# Designing a Minibinder for a HEPN-Domain Protein, Swap by Swap

## The target

The target is a RiboL-PSP-HEPN domain-containing protein from Bacteroidota; the chain used here may be one domain of it. HEPN domains are helical and are often found in proteins that act on RNA.

Target sequence: MNNQTAQILANECDDDLARIEKIIDVLTNTNPAVPFLTKYSIIKACGTLEQCFKIIISDFCTHNQNSQTKKFIDITFRESSINPNIDNIHKSLSRFDSTWNNTFKNLLRADPNIHRIKSSISSLNNARNQFAHGGNPGVTFNDVKDYFDDAKIIIDYIDQSVK

The structures and binding outcomes below were all computed by a structure prediction model; none was measured.

## The site and the starting design

The site is mostly helical. Its greasy surface includes target Ile20, Ile23, Val26, Leu27, Ala33, Phe36, Leu37 and Ile43, with Tyr40 near the middle. Charged residues sit among them: Asp16, Arg19, Lys39 and Lys44. A short loop adds Asn31 and Pro32.

The binder is a 71-residue minibinder that meets this surface with two helices and the loop between them.

Starting design: DDFDFDDDDDDDDDDDDEQERKLRVVMILIQDLFMNDKNVDKDEKKDLLSKIEKPIRKFFRKKRRKKRRKK

This is the structural model for those sequences.
Amino acid sequence: MNNQTAQILANECDDDLARIEKIIDVLTNTNPAVPFLTKYSIIKACGTLEQCFKIIISDFCTHNQNSQTKKFIDITFRESSINPNIDNIHKSLSRFDSTWNNTFKNLLRADPNIHRIKSSISSLNNARNQFAHGGNPGVTFNDVKDYFDDAKIIIDYIDQSVK
Amino acid sequence: DDFDFDDDDDDDDDDDDEQERKLRVVMILIQDLFMNDKNVDKDEKKDLLSKIEKPIRKFFRKKRRKKRRKK
């Protein structure tokens, strides 16, 4: 991965998910803490995807730029709240450079697991949105691990696309 | 509020020591998760931590065995 900050964030999320897994292994899946640990893992995974997505784009756009440009990009994009679903990723890439979105489309279209990856990103975003509205999605902790593995594929495709 | 039950006793119950070790490991992992977290706002973090820690401590209390002095 070209963006090292995004790589660090993705690795930190992997480490946090591994810590949560160890906790759940000790408690077993029936402990009342497990749904809240799962909720936290969803927030962490979805938030990491969003931050990596925004950091890859904003670091590229601010590299060797004056402080005024960096401030504008930071306030309007890096610090904004964007649900990291596939449609919003397409829209954001296109708004900066249509060739970035074309590259991203081609990478995703060439992936033999495209349908699983799209489903994982949708499920991750839906689970986070349900928790934000007081819902209780039927997502397990192991599902979150699988969703984040697919989120890392998306992060890597974004990183390859921003040139 | 509780004193050590066996100040003079060398009782070594591997099950009780294992549960104490597991509790320490779990609480350290939870602390590490939330000390460095940037994804959850301050109020939500406090709420989640409370809802996670209470059931964990209760779980280990139920598993804890009373240490025995050697009979």
């Amino acid at each position: 991965m070209n963006n090292q900050t995004a790589q660090i964030l993705a690795n930190e999320c992997d480490d946090d998910l591994a810590r949560i897994e160890k906790i759940i292994d000790v408690l077993t899946n029936t402990n009342p803490a497990v749904p809240f640990l799962t909720k936290y893992s969803i927030i962490k995974a979805c938030g990491t995807l969003e931050q990596c997505f925004k950091i890859i784009i904003s670091d590229f756009c601010t590299h060797n730029q004056n402080s005024q440009t960096k401030k504008f990009i930071d306030i309007t994009f890096r610090e904004s709240s964007i649900n990291p679903n596939i449609d919003n990723i397409h829209k954001s890439l296109s708004r900066f450079d249509s060739t970035w979105n074309n590259t991203f489309k081609n990478l995703l279209r060439a992936d033999p697991n495209i349908h699983r990856i799209k489903s994982s990103i949708s499920s991750l975003n839906n689970a986070r949105n349900q928790f934000a509205h007081g819902g209780n999605p039927g997502v397990t902790f192991n599902d979150v691990k699988d969703y984040f593995d697919d989120a890392k594929i998306i992060i890597d495709y974004i990183d390859q696309s921003v040139k | 509020d509780d004193f050590d039950f066996d100040d003079d006793d060398d009782d070594d119950d591997d099950d009780d020591d294992e549960q104490e070790r597991k509790l320490r490991v779990v609480m350290i992992l939870i602390q590490d998760l939330f000390m460095n977290d940037k994804n959850v706002d301050k109020d939500e973090k406090k709420d989640l931590l409370s809802k996670i820690e209470k059931p964990i401590r209760k779980f280990f209390r139920k598993k804890r065995r009373k240490k025995r002095r050697k009979k």

In the starting model, helix 1 of the binder lies along target Arg19, Ile23 and Tyr40. The binder's loop reaches Tyr40 and Lys44, and helix 2 covers Phe36, Leu37, Ala33 and Leu27. Each design below is compared with the running best, which changes only when a design comes out ahead.

## Leu29Phe + Asp32Tyr

Q: Both swaps are on helix 1 of the starting design. Leu29 packs against target Arg19, Lys22 and Ile23, while Asp32 only grazes Arg19. What happens when both become aromatic?

A: The pair is predicted to be severely damaging. The model no longer places the binder with confidence, so there are no new contacts to read. One possible factor is that Tyr32 removes a negative charge from beside the positive Arg19, but the two swaps are not separated. The starting design stays the running best.

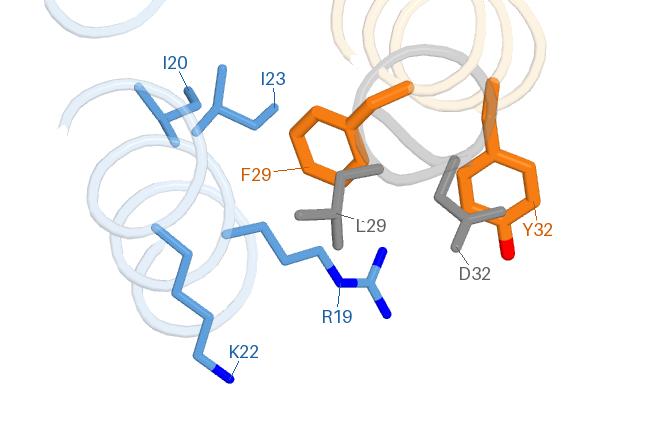
Close-up of Leu29Phe + Asp32Tyr with target Arg19, Ile20, Lys22 and Ile23; the old side chains are gray, the new ones orange and the target's residues blue. Only one of the repeated predictions is pictured each time, with dashes for its possible hydrogen bonds; a bond that most other predictions lack is treated as absent in the text.

## Phe5Leu + Leu29Ile

Q: Phe5 lies in the binder's leading loop, with no steady contact to the target. Leu29 is the helix 1 residue over Arg19, Lys22 and Ile23. What do two modest greasy swaps do here?

A: Predicted binding is improved, and both swaps are carried forward. Leu5 still has no steady contact. Ile29 keeps target Arg19 and Ile23 but gives up Lys22. Nearby, binder Ile30 now packs on Ile23, and Asp32 forms a salt bridge with Arg19, while Leu33 loses its packing on Tyr40. The new pairing of opposite charges probably helps, though the contacts cannot divide the gain between the swaps.

## Asp32Ser + Phe59Asn

Q: In the running best, Asp32 holds its salt bridge with target Arg19, and Phe59, on helix 2, packs on target Leu27. Can smaller or more polar side chains do these jobs?

A: This design comes out far behind in the prediction. Ser32 still hydrogen-bonds to Arg19, but it carries no charge. Asn59 loses Leu27 and makes only slight contact with target Asn31. Leu33 regains Tyr40, which evidently does not make up the difference. Losing a charge and a greasy ring together is a reasonable explanation, with the shares unknown. The running best is unchanged.

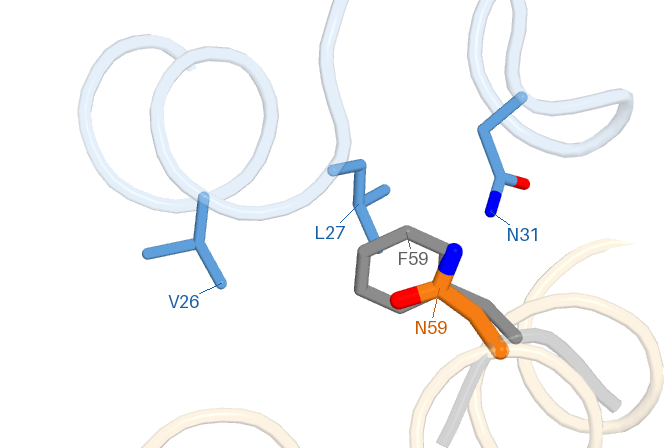
Close-up of Phe59Asn with target Val26, Leu27 and Asn31.

## Asp1Phe + Leu33Met

Q: Asp1, at the start of the chain, has no steady contact. Leu33, on helix 1, packs on target Asp16, Arg19 and Ile20, and its backbone hydrogen-bonds to Tyr40. Does a change of greasy shape at 33, along with a new Phe1, matter?

A: The pair is predicted to be advantageous and becomes the running best. Phe1 finds no steady contact, and Met33 keeps every contact Leu33 had, including the backbone hydrogen bond. The only listed gain is binder Asn39 packing on target Lys44. These contacts do not really explain the improvement.

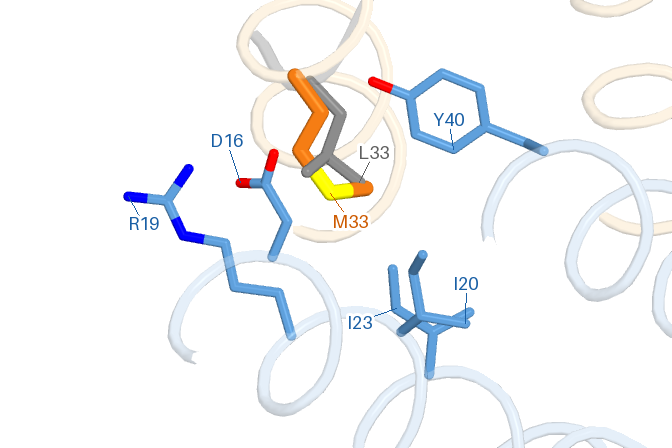
Close-up of Leu33Met with target Asp16, Arg19, Ile20, Ile23 and Tyr40.

## Asn36Gln + Pro55Tyr

Q: Asn36 sits near the end of helix 1 without steady contact. Pro55, on helix 2, packs on target Pro32 and Ala33. What does a large aromatic at 55 do, alongside a slightly longer residue at 36?

A: The model expects a large drop in affinity. Tyr55 keeps Pro32 and Ala33 and even adds Phe36, while Gln36 remains out of contact. Elsewhere, binder Ile56 loses Ala33 and Asn39 loses Lys44. The bulk of Tyr55 may crowd its neighbor, so an extra contact need not mean a better fit. Neither swap is kept.

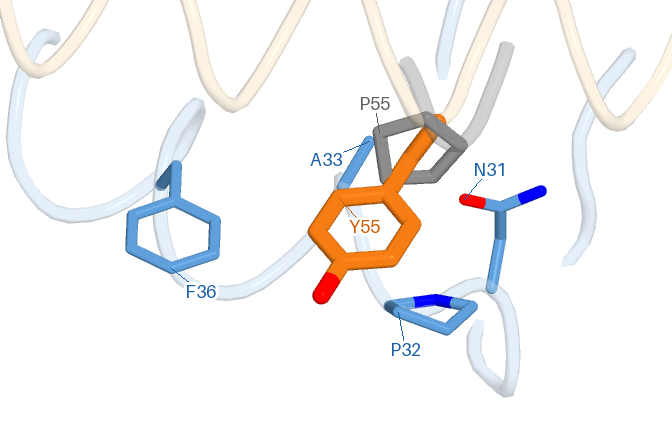
Close-up of Pro55Tyr with target Asn31, Pro32, Ala33 and Phe36.

## Met33Ile + Phe59Ala

Q: Met33 packs on target Asp16, Arg19 and Ile20 and has its backbone hydrogen bond to Tyr40. Phe59 now covers both Val26 and Leu27. How does the interface respond to a branched residue at 33 and a very small one at 59?

A: Predicted binding is greatly reduced. Ile33 packs on Tyr40 but loses Ile20 and the backbone hydrogen bond. Ala59 leaves Val26 and Leu27 and comes only marginally near Asn31. A new salt bridge from binder Asp37 to target Lys44 does not rescue the design. Alanine is probably too small to replace the ring, but the effect of Ile33 is mixed in. The running best stands.

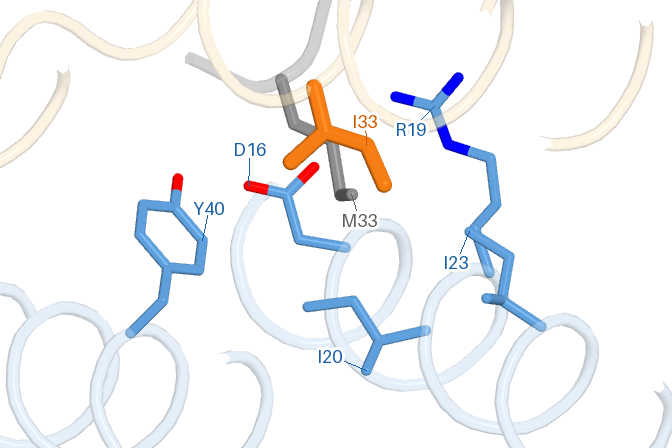
Close-up of Met33Ile with target Asp16, Arg19, Ile20, Ile23 and Tyr40.

## Gln19Leu + Asn39Ile

Q: Gln19, early in helix 1, has no steady contact. Asn39, in the loop between the helices, packs on target Lys44. What if both become greasy?

A: The design comes out ahead in the prediction, and both swaps are carried forward. Leu19 still touches nothing steadily, whereas Ile39 keeps Lys44 and adds Gly47 and Gln51. Binder Asp37 gives up a hydrogen bond to Tyr40 for a salt bridge with Lys44, at the cost of lying close to the like-charged Asp16. Val40 also packs on Lys44. The wider greasy contact at 39 is a likely contributor, though Leu19 was not tested apart from it.

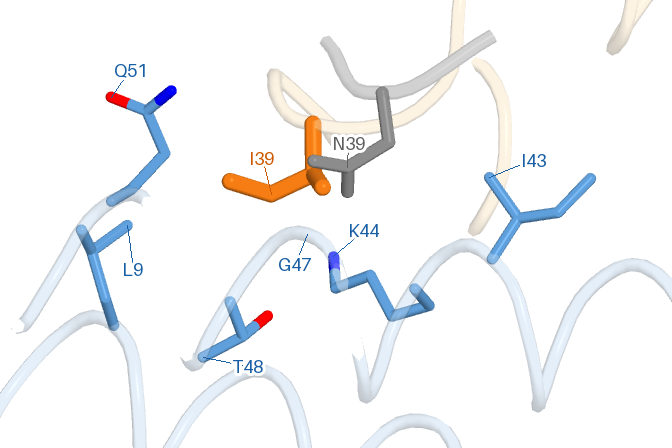
Close-up of Asn39Ile with target Leu9, Ile43, Lys44, Gly47, Thr48 and Gln51.

## Glu44Gln + Ile52Met

Q: Both residues are on helix 2. Glu44 forms a salt bridge with target Lys39 and packs on Ile43; Ile52 packs on Phe36 and Leu37. What follows from removing the charge at 44 and fitting a longer greasy chain at 52?

A: Predicted binding is essentially unchanged. Gln44 loses the salt bridge and most of its contact with Ile43. Met52 keeps Phe36 and Leu37 and adds Ala33. A small loss and a small gain may cancel, or neither may matter much. With no advantage shown, the running best keeps Glu44 and Ile52.

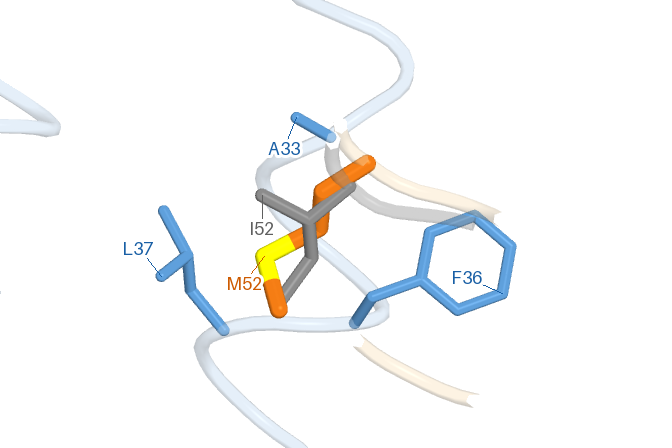
Close-up of Ile52Met with target Ala33, Phe36 and Leu37.

## Ile29Phe + Phe59Tyr

Q: Ile29 packs on target Arg19 and Ile23, and Phe59 on Val26 and Leu27. Does the interface accept a ring at 29 and a hydroxyl-bearing ring at 59?

A: The pair is predicted to be tolerated, with binding about level. Phe29 stays on Arg19, gaining a backbone hydrogen bond to it, but leaves Ile23. Tyr59 keeps Leu27 and loses Val26. Binder Asp37 and Lys45 both lose their packing on Tyr40. Tyr59 is still aromatic, which may be why so much of the fit survives. The swaps are not adopted.

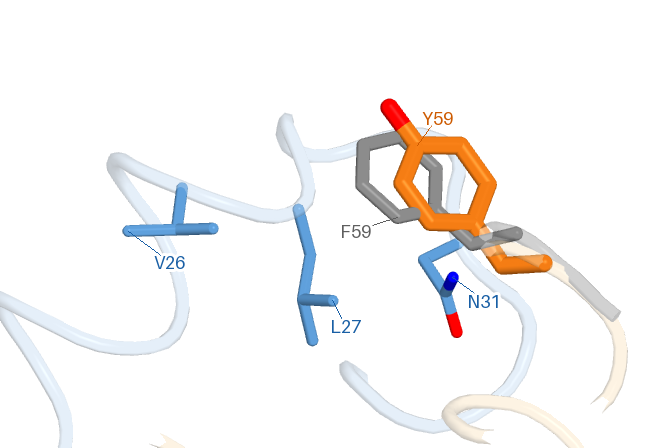
Close-up of Phe59Tyr with target Val26, Leu27 and Asn31.

## Met33Phe + Phe60Tyr

Q: Met33 now packs on target Asp16, Ile20 and Tyr40. Phe60, on helix 2, has only a glancing contact with Val26. What does a rigid ring at 33 do, with Tyr at 60?

A: The combination is expected to reduce affinity sharply. Yet Phe33 keeps all three contacts and adds Arg19, and binder Asp37 gains a hydrogen bond to Tyr40. On the other side, Tyr60 has no steady contact, Phe59 loses Val26 and Lys45 loses Tyr40. Phe33 may be too bulky for its place, but the contacts do not account for so large a fall. The running best remains.

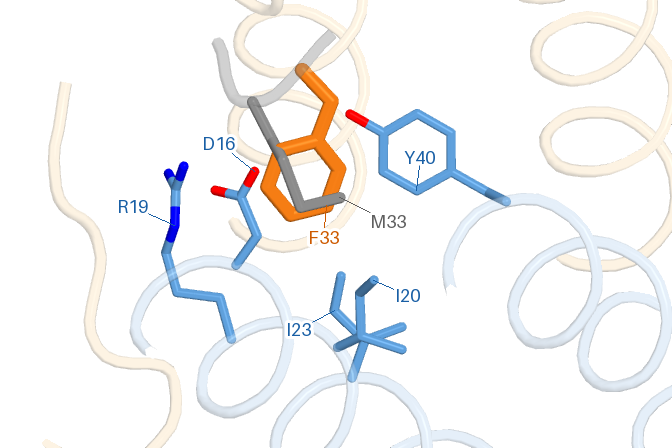
Close-up of Met33Phe with target Asp16, Arg19, Ile20, Ile23 and Tyr40.

## Phe34Lys + Ile39Lys

Q: Phe34, on helix 1, packs on target Tyr40. Ile39, in the loop, packs on Lys44, Gly47 and Gln51. Can long, positively charged chains take over?

A: No: the pair is predicted to be strongly damaging. The binder shifts to a different pose in which neither lysine has a steady contact. Binder Ile30 leaves Ile23, and Asp37 and Val40 leave Tyr40, while Phe1 picks up Pro32. Lys39 would put a positive charge near the positive Lys44, a plausible source of trouble, though Phe34 is lost at the same time. Both swaps are dropped.

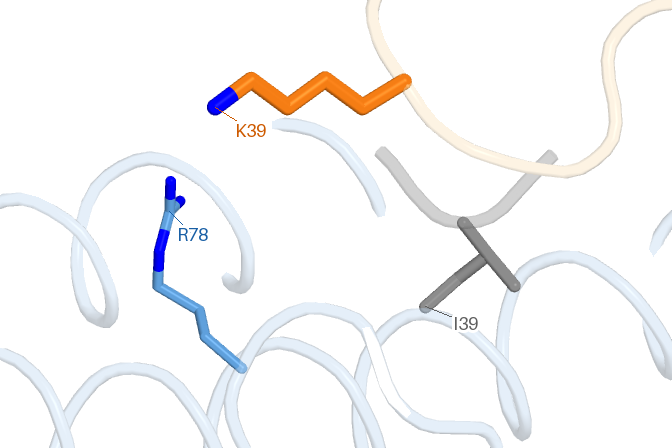
Close-up of Ile39Lys with target Arg78, the old binder laid onto the new pose.

## Leu48Phe + Ile52Glu

Q: On helix 2, Leu48 packs on target Phe36, Lys39 and Tyr40, and Ile52 on Phe36 and Leu37. What happens with a larger ring at 48 and an acid at 52?

A: The design falls far behind in the prediction, and the model offers no reliable placement. The lost contacts therefore cannot be traced one by one. A charged Glu52 is a poor chemical match for greasy Phe36 and Leu37, which may explain part of the result; Phe48 could add to it. The running best is kept.

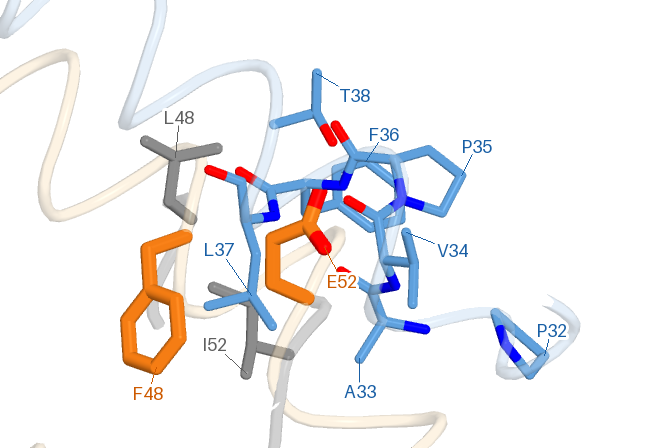
Close-up of Ile52Glu + Leu48Phe with target Pro32, Ala33, Val34, Pro35, Phe36, Leu37 and Thr38, the variant laid onto the earlier design's pose.

## Asp32Leu + Ile52Arg

Q: Here Asp32, the salt-bridge partner of target Arg19, turns greasy, while Ile52, over Phe36 and Leu37, turns positive. Does the interface bear this exchange of characters?

A: It does not, according to the model, which expects a large loss of affinity and finds no dependable pose. Leu32 cannot pair with Arg19 by charge, and Arg52 brings a charge to a greasy patch. Either mismatch could be responsible, and this design cannot say which. Neither swap goes forward.

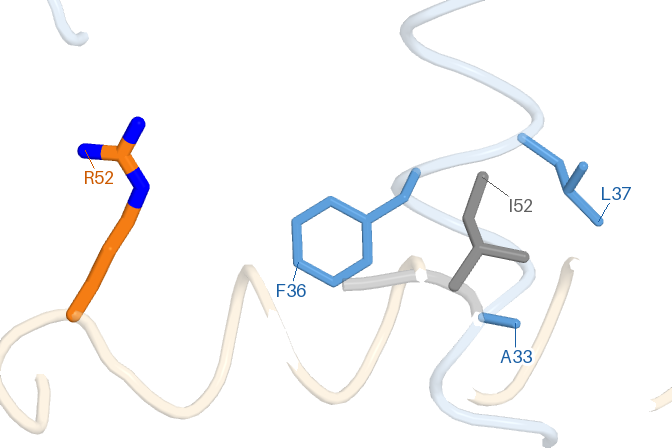
Close-up of Ile52Arg with target Ala33, Phe36 and Leu37, the variant laid onto the earlier design's pose.

## Ile56Glu + Phe59Tyr

Q: Ile56 and Phe59 are neighbors on helix 2. The first packs on target Leu27 and Ala33, the second on Val26 and Leu27. What if they become Glu and Tyr?

A: Predicted binding is much reduced. Neither new side chain holds a steady contact, and binder Pro55 leaves Ala33 as well. Helix 1 makes some new contacts, such as Val26 with target Leu27 and Ile30 with Leu37, without recovering the loss. Since Tyr59 was tolerated beside Phe29, suspicion leans toward the charge of Glu56 on a greasy patch, though this is not proof. The running best is unchanged.

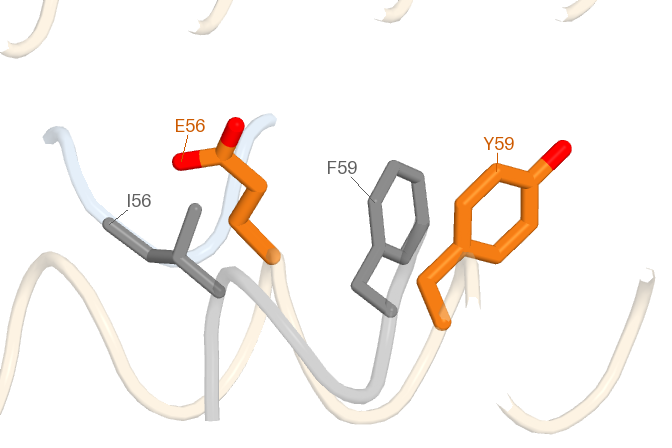
Close-up of Ile56Glu + Phe59Tyr, the old binder laid onto the new pose, with no target residue close enough to be drawn.

## Pro55Glu + Phe60Val

Q: Pro55 packs on target Pro32 and Ala33, and Phe60 grazes Val26. How does the design fare with an acid at 55 and a smaller greasy residue at 60?

A: It is predicted to hold level with the running best. Glu55 keeps both Pro32 and Ala33, and Val60 makes no steady contact. Oddly, binder Ile56 loses Ala33 and Phe59 loses Val26 and Leu27, while binder Val26 gains target Val26. The contacts alone would suggest a weaker design, so they do not explain this result. The swaps are not adopted.

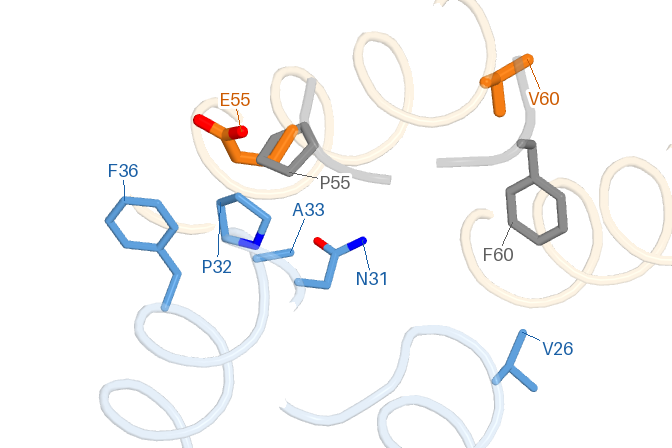
Close-up of Pro55Glu + Phe60Val with target Val26, Asn31, Pro32, Ala33 and Phe36.

## Asp2Asn + Asp32Met

Q: Asp2, in the leading loop, has no steady contact; Asp32 pairs with target Arg19. What does removing both negative charges do?

A: The pair is predicted to be highly damaging. The pose moves, Met32 has no steady contact, and binder Lys45 loses Tyr40. Asn2 is as uninvolved as Asp2 was. The missing charge opposite Arg19 is the more likely cause, since position 2 touches nothing before or after. Asp32 stays in the running best.

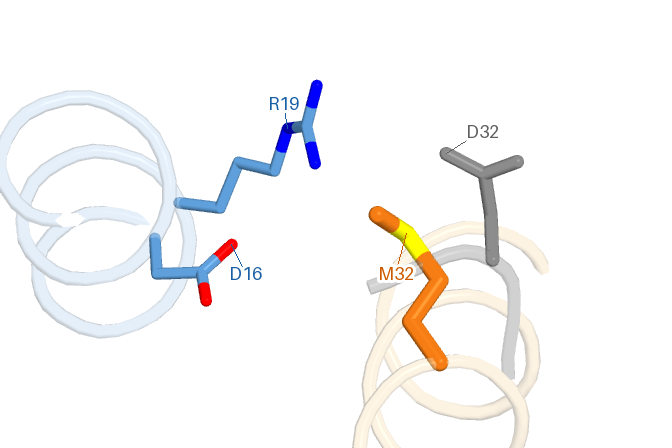
Close-up of Asp32Met with target Asp16 and Arg19.

## Ile39Glu + Phe59Trp

Q: Loop residue Ile39 packs on target Lys44, Gly47 and Gln51, and Phe59 on Val26 and Leu27. Could an acid near Lys44 and a larger ring at 59 serve as well?

A: The model places this design far behind. Glu39 still packs on Lys44 and Gly47 but loses Gln51, and no salt bridge appears. Trp59 keeps both of its contacts. Around them, binder Val40 loses Lys44, Glu44 loses Ile43 and Lys45 loses Tyr40. Giving up a greasy side chain at 39 may be part of the cause, but the bulk of Trp59 cannot be excluded. The running best holds.

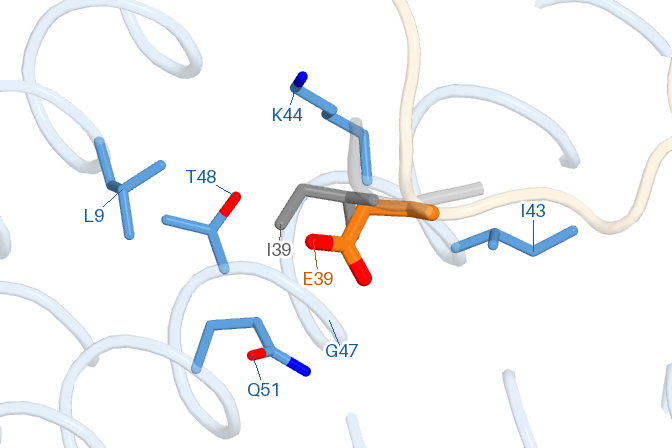
Close-up of Ile39Glu with target Leu9, Ile43, Lys44, Gly47, Thr48 and Gln51.

## Val26Glu + Phe59Ala

Q: Binder Val26, on helix 1, packs on target Ile23, and Phe59 covers Val26 and Leu27 of the target. What do an acid at 26 and a small residue at 59 bring?

A: Predicted binding is reduced, a plain loss. Glu26 still packs on Ile23, but Ala59 has no steady contact. The salt bridge between binder Asp32 and Arg19 disappears, as does Lys45's packing on Tyr40. Binder Leu23 gains target Val26, and Asp37 gains a hydrogen bond to Tyr40. Ala59 is probably too short to fill the ring's place, with Glu26 a possible partner in the loss. Neither swap is kept.

## Ile39Ser + Glu44Trp

Q: Ile39 is the loop's greasy contact with target Lys44, Gly47 and Gln51. Glu44 pairs with Lys39 and packs on Ile43. What happens when the first becomes small and polar and the second large and aromatic?

A: A large loss of affinity is expected. Ser39 has little more than a passing contact with Ile43. Trp44 keeps Ile43 and reaches Phe131, but no longer pairs with Lys39. Binder Met33 and Val40 both lose Tyr40. Serine offers too little greasy surface to replace Ile39, a likely factor, though Trp44 may also disturb the fit. The running best is unchanged.

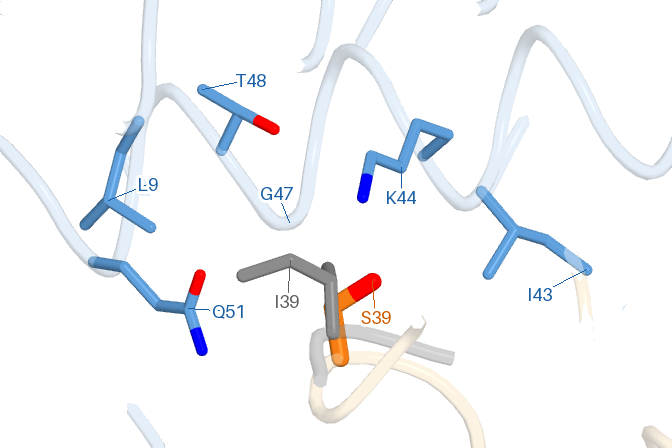
Close-up of Ile39Ser with target Leu9, Ile43, Lys44, Gly47, Thr48 and Gln51.

## The overall best design

The best design is the one that gained Gln19Leu + Asn39Ile, on top of Phe5Leu + Leu29Ile and Asp1Phe + Leu33Met. It is predicted to bind far better than the starting design, and its modelled interface is confident.

Final design: FDFDLDDDDDDDDDDDDELERKLRVVMIIIQDMFMNDKIVDKDEKKDLLSKIEKPIRKFFRKKRRKKRRKK

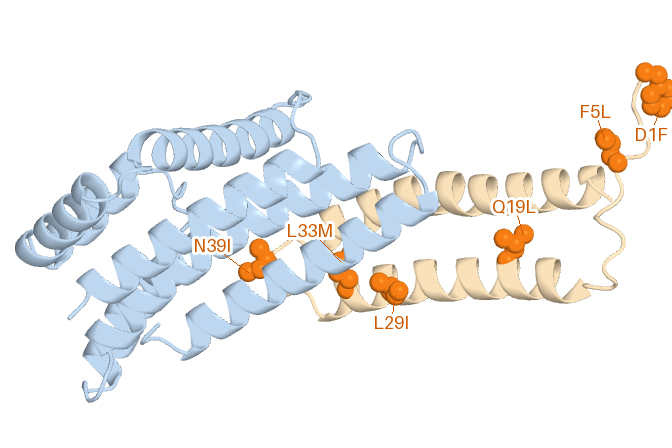
The whole final complex, with the target in pale blue, the binder in pale orange and the side chains that differ from the start as orange spheres.

## What this target wants from a binder

The predictions favor a greasy two-helix surface with a few well-placed charges. Most swaps came in pairs, so these lessons are leanings, not proofs.

On helix 1, keep Asp at 32, opposite target Arg19. Tyr, Ser, Leu and Met there all appear in designs that fall far behind, and Ser does so even with a hydrogen bond to Arg19. At 33, Met is favored, while Ile and Phe each appear in losing pairs. Position 29 is more forgiving: Ile is in the best design, and Phe is tolerated beside Tyr59. Phe34 covers Tyr40, though its one replacement, Lys, was tested alongside Lys39.

In the loop, 39 wants a greasy side chain such as Ile against Lys44, Gly47 and Gln51. Lys, Glu and Ser all sit in designs that drop sharply.

On helix 2, 52 wants a greasy residue over Phe36 and Leu37: Ile or Met serves, while designs with Glu or Arg lose their confident pose. Ile56 also looks better greasy than acidic. At 59, an aromatic ring over Val26 and Leu27 is the safer choice. Asn and Ala appear only in losing designs, Tyr has a mixed record, and Trp was tried only beside Glu39. At 55, Pro and Glu are both acceptable, but Tyr is doubtful. The salt bridge from Glu44 to Lys39 seems dispensable, since Gln is tolerated beside Met52.

Above all, avoid placing charges on the greasy patch, removing the negative charge facing Arg19, or judging a swap by its new contacts alone: Tyr55 and Phe33 each gained one in designs predicted to be much weaker.